# Redesigning a nanobody against a Ruminococcus acetyltransferase

The target is [ribosomal protein bS18]-alanine N-acetyltransferase from Ruminococcus: MLKIVPMTEDNVAEAAALSAACLKEAWSEEVCRAQLNNPNDRTLLAYAEGKAAGFLSCWYIAGEAEINNICVLPEFRRQGIARAMFDEIFKELSEAESWVLEVRESNSAAIALYESLGFEKAGVRRNFYDDPCENAVIMTKQST

The starting nanobody, numbered sequentially like the target: EVQLVESGGGLVQAGGSLRLSCVASGITSGIYSAAWYRQPPGNERDWVATIRILSPLYADSVKGRFTVSRDNAKNTLYLQMNSLEPEDTATYYCWDRRRQIWGQGTLVTVSS

Here is the predicted structure of the unmutated complex.
């Protein structure tokens, strides 16, 4: 059973734990809690079989959405969880005119997923990522 | 440790100009997606301007008067504020999207 819910005070610690497991620049619990007070942030948590499996964080302002981060724990990957979180946020922000994300140039699996969701490559940001240093591919999706 | 420090605030008469700076320390990859917010006295923090990959965005109340820019060689975000009005009085904060961190703020007071 896949369940997608908003981040709240009750599950913010789980969001931070997911961040620590997935991201090079992990978000502390303090950072995640601060997002609850930013009116333009949205963060979703995915639970698979009652276990926290992933999150998607998005910033939405003036008709444009930017994906802050997305992660799915290794043991839950390839089960459509990332797609389900995107489908939920697309539904919640159905009025968004455009979507933007960044992804490591070497992450061909993520790029393929984003292309299947309607994102297109729009540019390259040199040396965007650290540890290791790597370019970002900038991908955008327009409203249909 | 990554920190954002705003500067450039102060007292200015209506119609005047100020340039705010936000310097990021503890990073090497630059500031690519960031925003300025402001908190008027006794009010909620409001979005002012966003710098993005392609083009910046502005709140309607500042469009045409404020310009956001960046200098990645200096890890610095700027907010040029022209034609200031008393309602622009606020503490101005920069915010970095990727790291989800805020600066401590710089006070701008616009007198009539």
């Amino acid at each position: 059973m896949l369940k997608i819910v908003p981040m709240t005070e009750d599950n913010v610690a789980e969001a931070a734990a997911l961040s620590a497991a997935c991201l090079k620049e992990a978000w502390s619990e303090e950072v995640c809690r601060a997002q609850l007070n930013n009116p333009n942030d949205r963060t979703l948590l995915a639970y698979a079989e009652g276990k926290a499996a992933g999150f998607l964080s998005c910033w939405y302002i003036a008709g444009e959405a930017e994906i802050n981060n997305i992660c799915v724990l290794p043991e839950f990957r390839r089960q459509g969880i990332a797609r389900a979180m995107f489908d939920e946020i697309f539904k919640e922000l159905s009025e968004a005119e455009s979507w933007v994300l960044e992804v490591r140039e070497s992450n061909s699996a993520a790029i393929a997923l984003y292309e299947s969701l309607g994102f297109e490559k729009a540019g390259v940001r040199r040396n965007f990522y650290d540890d290791p240093c790597e370019n970002a591919v900038i991908m955008t999706k327009q409203s249909t | 440790e990554v920190q954002l420090v705003e500067s450039g605030g102060g007292l200015v008469q209506a119609g005047g100009s100020l340039r705010l700076s936000c310097v990021a320390s503890g990073i090497t990859s630059g500031i690519y997606s960031a925003a300025w917010y402001r908190q008027p006295p006794g009010n909620e923090r409001d979005w002012v301007a966003t710098i993005r990959i392609l083009s910046p965005l502005y709140a309607d109340s500042v469009k045409g008067r404020f310009t956001v820019s960046r200098d990645n060689a200096k890890n610095t975000l700027y907010l040029q504020m022209n034609s200031l009005e008393p309602e622009d009085t606020a503490t101005y904060y920069c915010w970095d999207r990727r790291r989800q961190i805020w600066g401590q703020g710089t006070l701008v007071t616009v007198s009539s």

Every structure and outcome here comes from computation rather than a laboratory assay.

## S29A/W95E

The binder's Ser29 hydrogen-bonds to the backbone of target Phe128, and its Trp95 rests against target Trp59. Is S29A/W95E deleterious to binding?

Yes, severely so in the prediction, which yields no reliable complex. Losing a hydroxyl and swapping an aromatic ring for a charge could each be responsible.

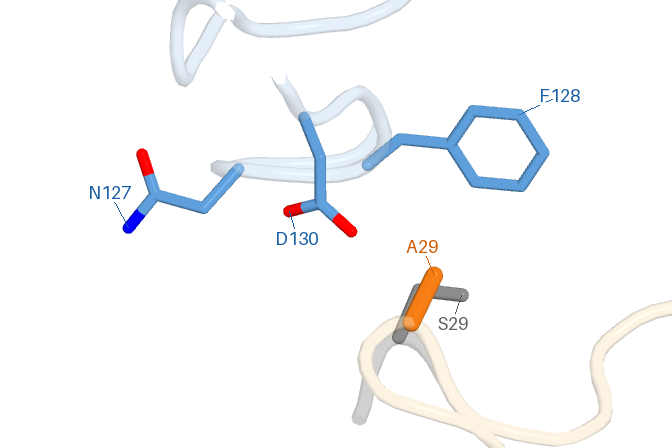
S29A near target Asn127, Phe128 and Asp130, with the old side chain gray, the new one orange and target residues blue. Here and below, any dashes link polar atoms that lie close in one sampled model; some don't hold up in repeat predictions, and the text doesn't count them.

## Y32F/R52Q/R98Y

Tyr32 touches target Arg125 and Phe128. Arg52 forms salt bridges with target Glu64 and Glu66, and Arg98 with target Glu25. What should we expect from Y32F/R52Q/R98Y?

Binding is likely comparable to the start. Phe32 keeps the same neighbors, Gln52 hydrogen-bonds to Glu64, and Tyr98 lies against target Phe128 and Tyr129. The salt bridges seem dispensable, or the new contacts make up for them.

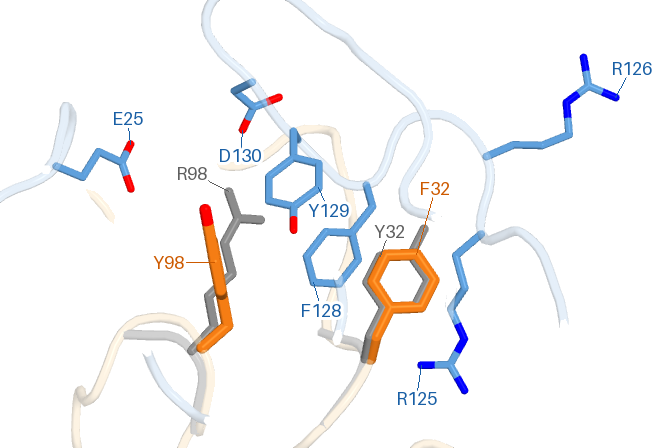
R98Y and Y32F with target Glu25, Arg125, Phe128 and Tyr129.

## P56I/R97H

Pro56 has no lasting target contact, while Arg97 touches target Trp59 and pairs with target Glu66 and Glu102. Is P56I/R97H a good idea?

A very bad one, by the prediction. No dependable pose emerges, so there are no contacts to explain the result or assign blame.

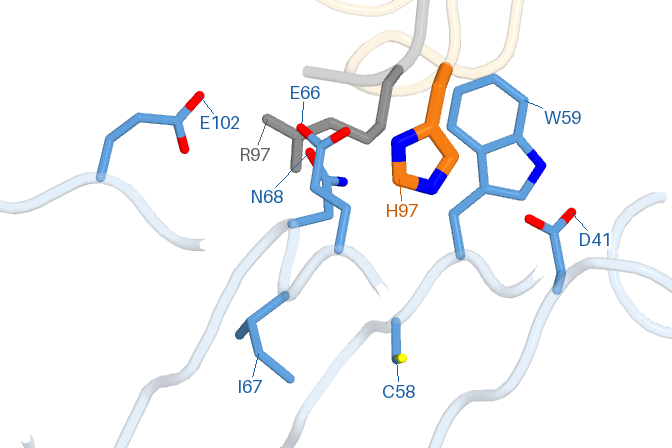
R97H among target Trp59, Glu66, Asn68 and Glu102.

## T50L/R52P

In CDR2, Thr50 sits against target Trp59, and Arg52 pairs with target Glu64 and Glu66. After T50L/R52P, does binding go down?

Yes, predicted binding falls. Leu50 reaches target Ile61 as well, but Pro52 only grazes the glutamates, and the binder's Ser33 loses its hydrogen bond to Glu66. Proline may distort the loop, or leucine may crowd it.

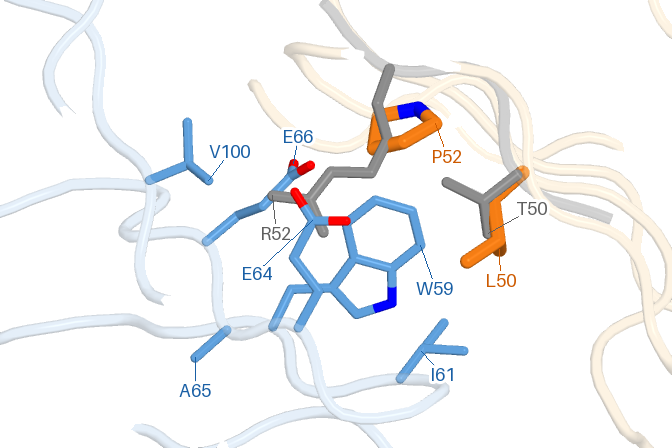
R52P and T50L beside target Trp59, Ile61, Glu64 and Glu66.

## Y32L/S33K/Q100D

Tyr32 touches target Arg125 and Phe128, Ser33 bonds to target Glu66, and Gln100 meets target Trp27 and Gln35. Does Y32L/S33K/Q100D damage the interface?

Yes, binding likely suffers badly, and no credible complex forms. Lysine may be too long for serine's place, and Asp100 could be repelled by nearby target Asp41.

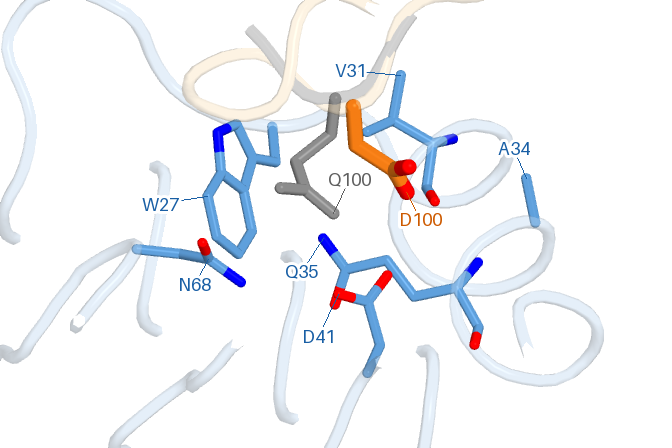
Q100D laid onto the earlier design's pose, near target Trp27, Gln35 and Asp41.

## I53L/R98L

Ile53 contacts target Arg125 and Ile138, while Arg98 reaches target Glu25 and Phe128. How would affinity compare with I53L/R98L?

Predicted affinity is roughly unchanged. Leu53 keeps the backbone hydrogen bond to Arg125 and the contact with Ile138, and Leu98 stays against Phe128. The Glu25 salt bridge again looks expendable.

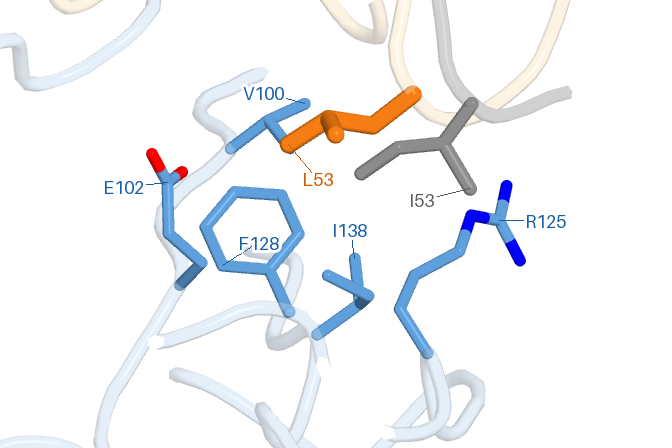
I53L with target Glu102, Arg125 and Ile138.

## R52M/R97H/Q100K

Arg52 and Arg97 pair with the target's acidic patch of Glu64, Glu66 and Glu102, and Gln100 hydrogen-bonds to target Gln35. Is R52M/R97H/Q100K deleterious?

No, it is predicted to be advantageous, and this design becomes the current lead. Met52 lies along target Trp59 and the glutamates, His97 bonds to Glu66, and Lys100 gains a salt bridge with target Asp41. Better packing and the new charge pair may outweigh the lost ones. R97H, part of an earlier collapse, is evidently acceptable in this company.

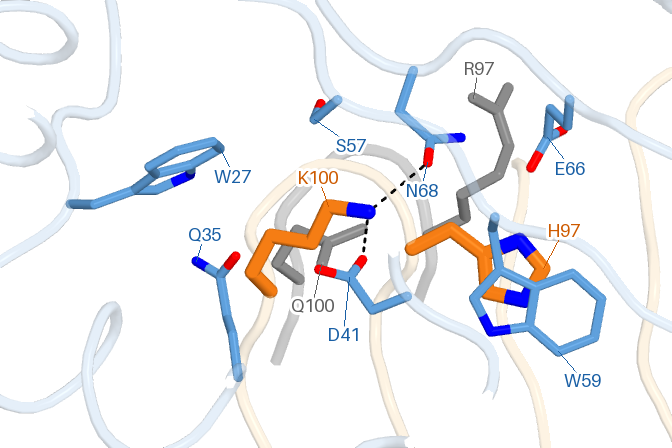
Q100K and R97H with target Asp41, Trp59, Glu66 and Asn68.

## I27H/T50M

Ile27 only brushes target Glu25, and Thr50 rests on target Trp59. What is the expected outcome of I27H/T50M?

Binding is likely much weaker than the current lead's. His27 remains peripheral, while Met50 touches both Trp59 and target Ile61, and the binder's Trp47 loses Trp59. Extra bulk at 50 may displace its neighbors.

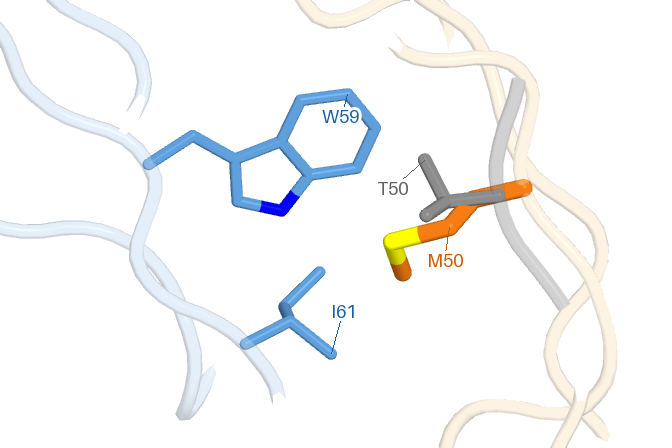
T50M beside target Trp59 and Ile61.

## T50R/R99S

Thr50 contacts target Trp59, and Arg99 in CDR3 pairs with target Glu25. Good idea or bad to make T50R/R99S?

Bad: modelled binding drops sharply. Arg50 gains a salt bridge with target Glu64, but the binder's Tyr37 and Trp47 lose their hold on Trp59, and Ser99 gives up Glu25. Crowding at 50 is again a plausible cause.

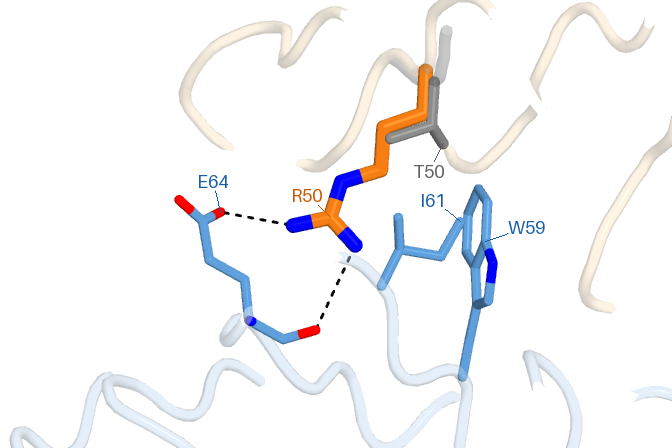
T50R with target Trp59, Ile61 and Glu64.

## A34S/T50A

Ala34 in CDR1 has no regular partner on the target, and Thr50 touches target Trp59. Does binding go down after A34S/T50A?

No, the prediction goes up, making this the current lead. Both new residues only skim Trp59, while the binder's Ser33 and Ala35 now settle against it. A smaller residue at 50 may make room for the ring, though Ser34 could contribute too.

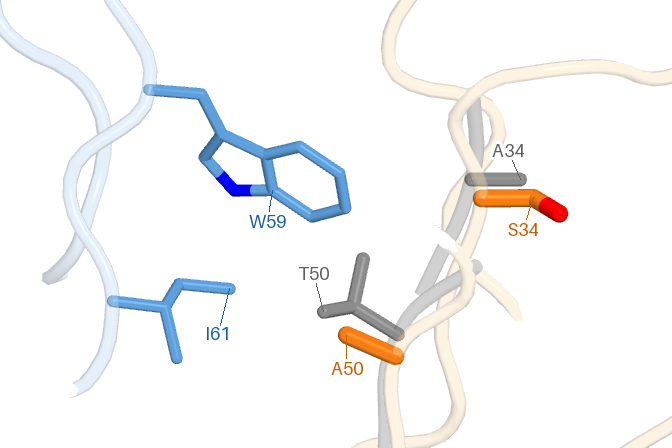
T50A and A34S near target Trp59 and Ile61.

## S33N/I53E/H97F

Ser33 bonds to target Glu66, and His97 to target Asn68. Ile53 now nestles among target Glu66, Val100, Leu101, Glu102 and Ile138. Does S33N/I53E/H97F harm the interface?

Yes, binding likely suffers greatly. Asn33 still makes hydrogen bonds, but Phe97 cannot bond to Asn68. Glu53 pairs with target Arg125 yet sits close to Glu66 and Glu102, where repulsion probably outweighs that gain.

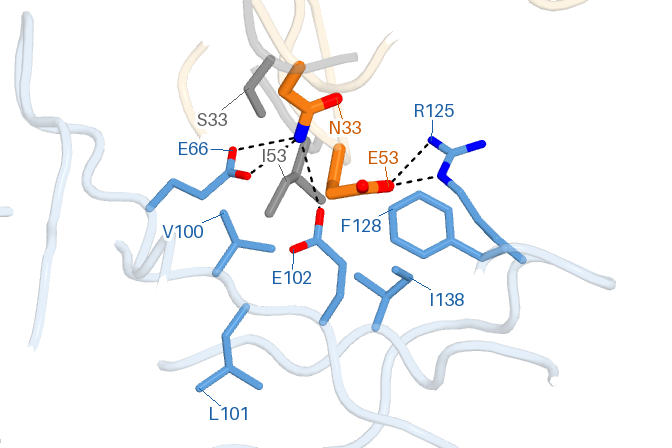
I53E and S33N among target Glu66, Val100, Glu102, Arg125 and Ile138.

## L54F/K100Q

Leu54 touches target Val100 and Thr140, and the binder's Lys100 pairs with target Asp41. How would a version with L54F/K100Q compare?

Its predicted affinity is far lower. Phe54 keeps Thr140 but loses Val100, and Gln100 returns to bonding with target Gln35. The missing salt bridge is a likely cost, though the bulkier ring at 54 may share the blame.

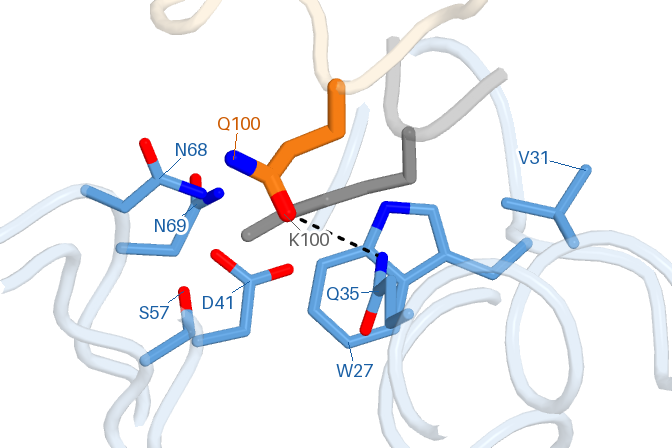
K100Q with target Trp27, Gln35, Asp41 and Asn68.

## Y32F/H97Y

Tyr32 leans on target Phe128, while His97 touches target Trp59 and bonds to target Asn68. Is Y32F/H97Y deleterious?

Yes, it is predicted to weaken binding. Phe32 slips away from the target, and Tyr97 bonds to target Glu66 instead of Asn68. Since Y32F appeared earlier in a neutral design, the larger ring at 97 is the likelier cause.

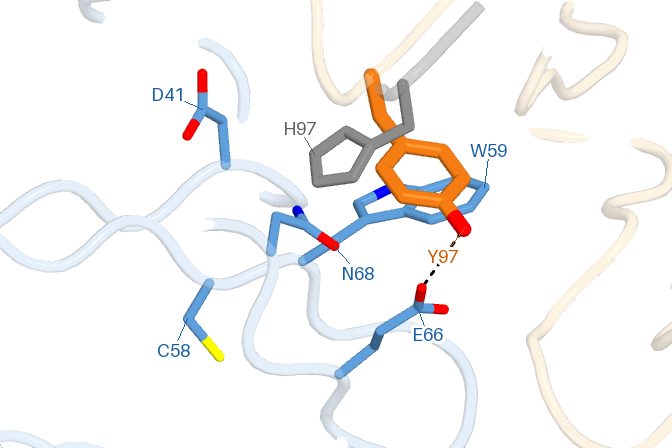
H97Y beside target Trp59, Glu66 and Asn68.

## M52E/K100Y

Met52 lies against target Trp59, Ile61 and Glu64, and Lys100 pairs with target Asp41. What outcome is expected for M52E/K100Y?

Binding is likely severely impaired. Glu52 brings a negative charge close to target Glu64 and Glu66, while Tyr100 touches target Val31 and Gln35 without the salt bridge. Both replacements appear to suit this acidic surface poorly.

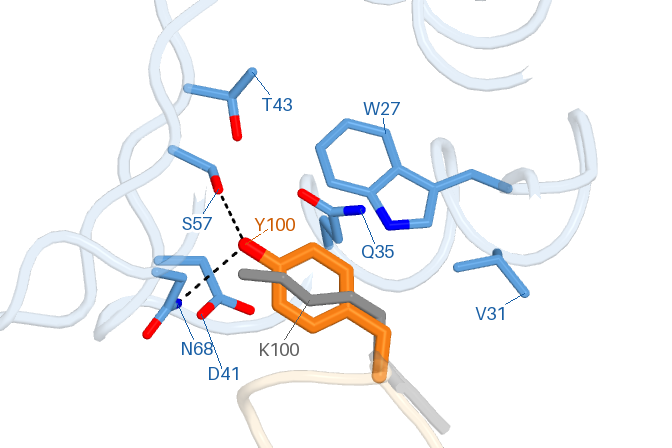
K100Y with target Val31, Gln35 and Asp41.

## S33D/L54P

Ser33 touches target Trp59 and bonds to target Glu66, and Leu54 meets target Val100 and Thr140. Is S33D/L54P a good move?

No, computed binding drops. Asp33 faces the like charges of target Glu66 and Glu102, Pro54 loses contact, and neighboring Ile53 loses its backbone bond to Glu66. Repulsion and a reshaped CDR2 could both contribute.

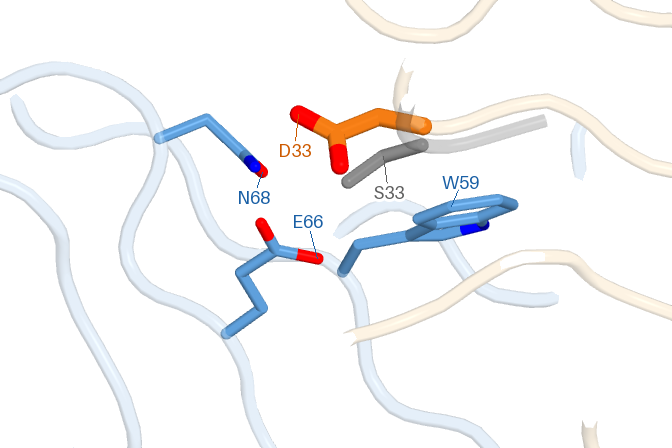
S33D near target Trp59, Glu66 and Asn68.

## S34D/I53G

Ser34 skims target Trp59. Ile53 fills the space by target Val100, Leu101 and Ile138, with backbone bonds to target Glu66 and Arg125. Does binding fall after S34D/I53G?

Yes, steeply in the prediction. Gly53 loses those bonds and nearly all the packing, and Asp34 lands close to Glu66. An emptied pocket and charge repulsion are both plausible causes.

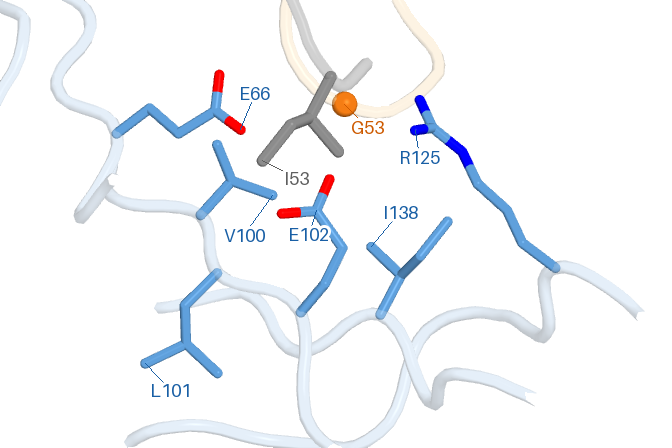
I53G with target Glu66, Val100, Arg125 and Ile138.

## I53K/H97I/R99H

Ile53 sits between target Glu102 and Ile138, among others. His97 bonds to target Asn68, and Arg99 now only brushes target Glu25 and Val31. Does I53K/H97I/R99H damage the interface?

Yes, binding likely suffers. Lys53 gains a salt bridge with Glu102 and His99 bonds to Glu25, but Lys53 leaves Ile138 and Ile97 cannot hydrogen-bond to Asn68. The new polar contacts apparently fail to repay those losses.

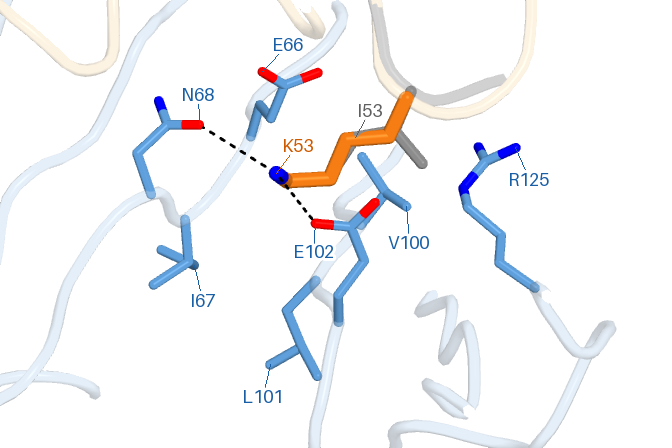
I53K among target Glu66, Asn68, Val100 and Glu102.

## I31L/P56I

Neither Ile31 in CDR1 nor Pro56 in CDR2 makes consistent contact with the target. How would affinity compare with I31L/P56I?

Predicted affinity is higher, and this design takes the lead. Neither new residue holds a target contact either, but the binder's Ser55 now bonds to target Glu64, and Leu54 shifts from target Thr140 to Ile138. Removing the proline may let CDR2 settle differently, though Leu31 cannot be ruled out. P56I and R97H, which failed together at first, now coexist, so context matters.

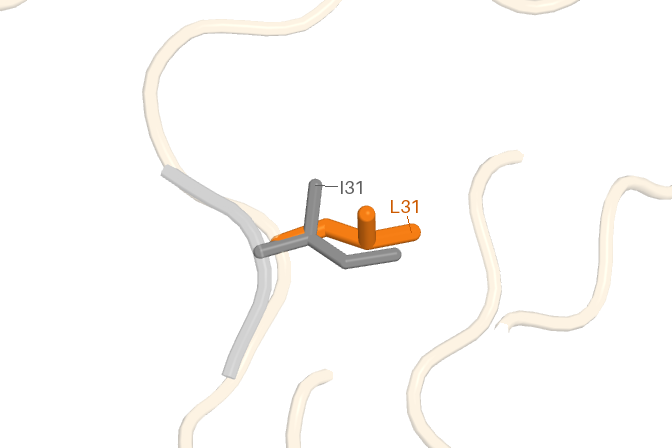
I31L, with no target residue close enough to be drawn.

## What this target wants from a binder

The best design overall carries I31L/A34S/T50A/R52M/P56I/R97H/Q100K, and is predicted to bind far better than the start, with a confidently modelled interface: EVQLVESGGGLVQAGGSLRLSCVASGITSGLYSSAWYRQPPGNERDWVAAIMILSILYADSVKGRFTVSRDNAKNTLYLQMNSLEPEDTATYYCWDHRRKIWGQGTLVTVSS

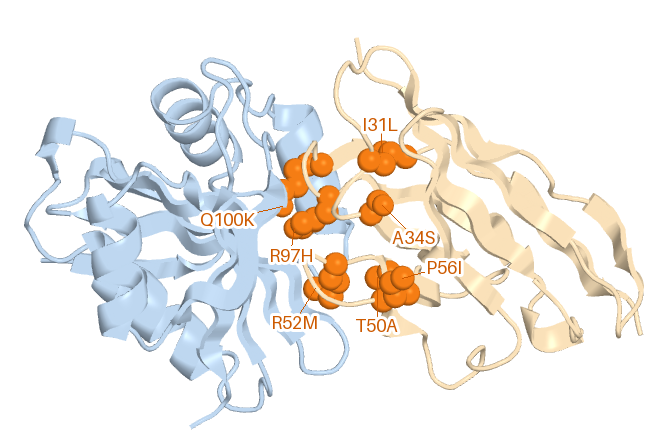
The final complex, with the target pale blue, the binder pale orange and side chains that differ from the start as orange spheres.

Every design combines replacements, so preferences at single positions are inferences. The predictions favor surrounding target Trp59 with the binder's Ser33, Ala35, Tyr37, Ala50, Met52, Trp95 and His97. Position 50 does best small: designs with leucine, methionine or arginine there all lose ground. Position 33 favors serine, which bonds to target Glu66, and 52 suits a flexible, uncharged side chain.

In CDR2, the predictions favor branched hydrophobic residues at 53 and 54, against target Val100 and Ile138, with the backbone at 53 bonding to target Glu66 and Arg125. In CDR3, they favor a compact polar ring at 97 for target Asn68, and lysine at 100 for target Asp41. Positions 32 and 98 tolerate some change, while framework Tyr37, Trp47 and Trp102 extend the interface to target Asn38, Ile61 and Ala34.

They disfavor acidic residues at 33, 34, 52 and 53, which face the target's glutamates, as well as proline at 52 or 54 and glycine at 53. Adding a salt bridge is no guarantee of a predicted gain, especially when it disturbs the fit around Trp59 or Ile138.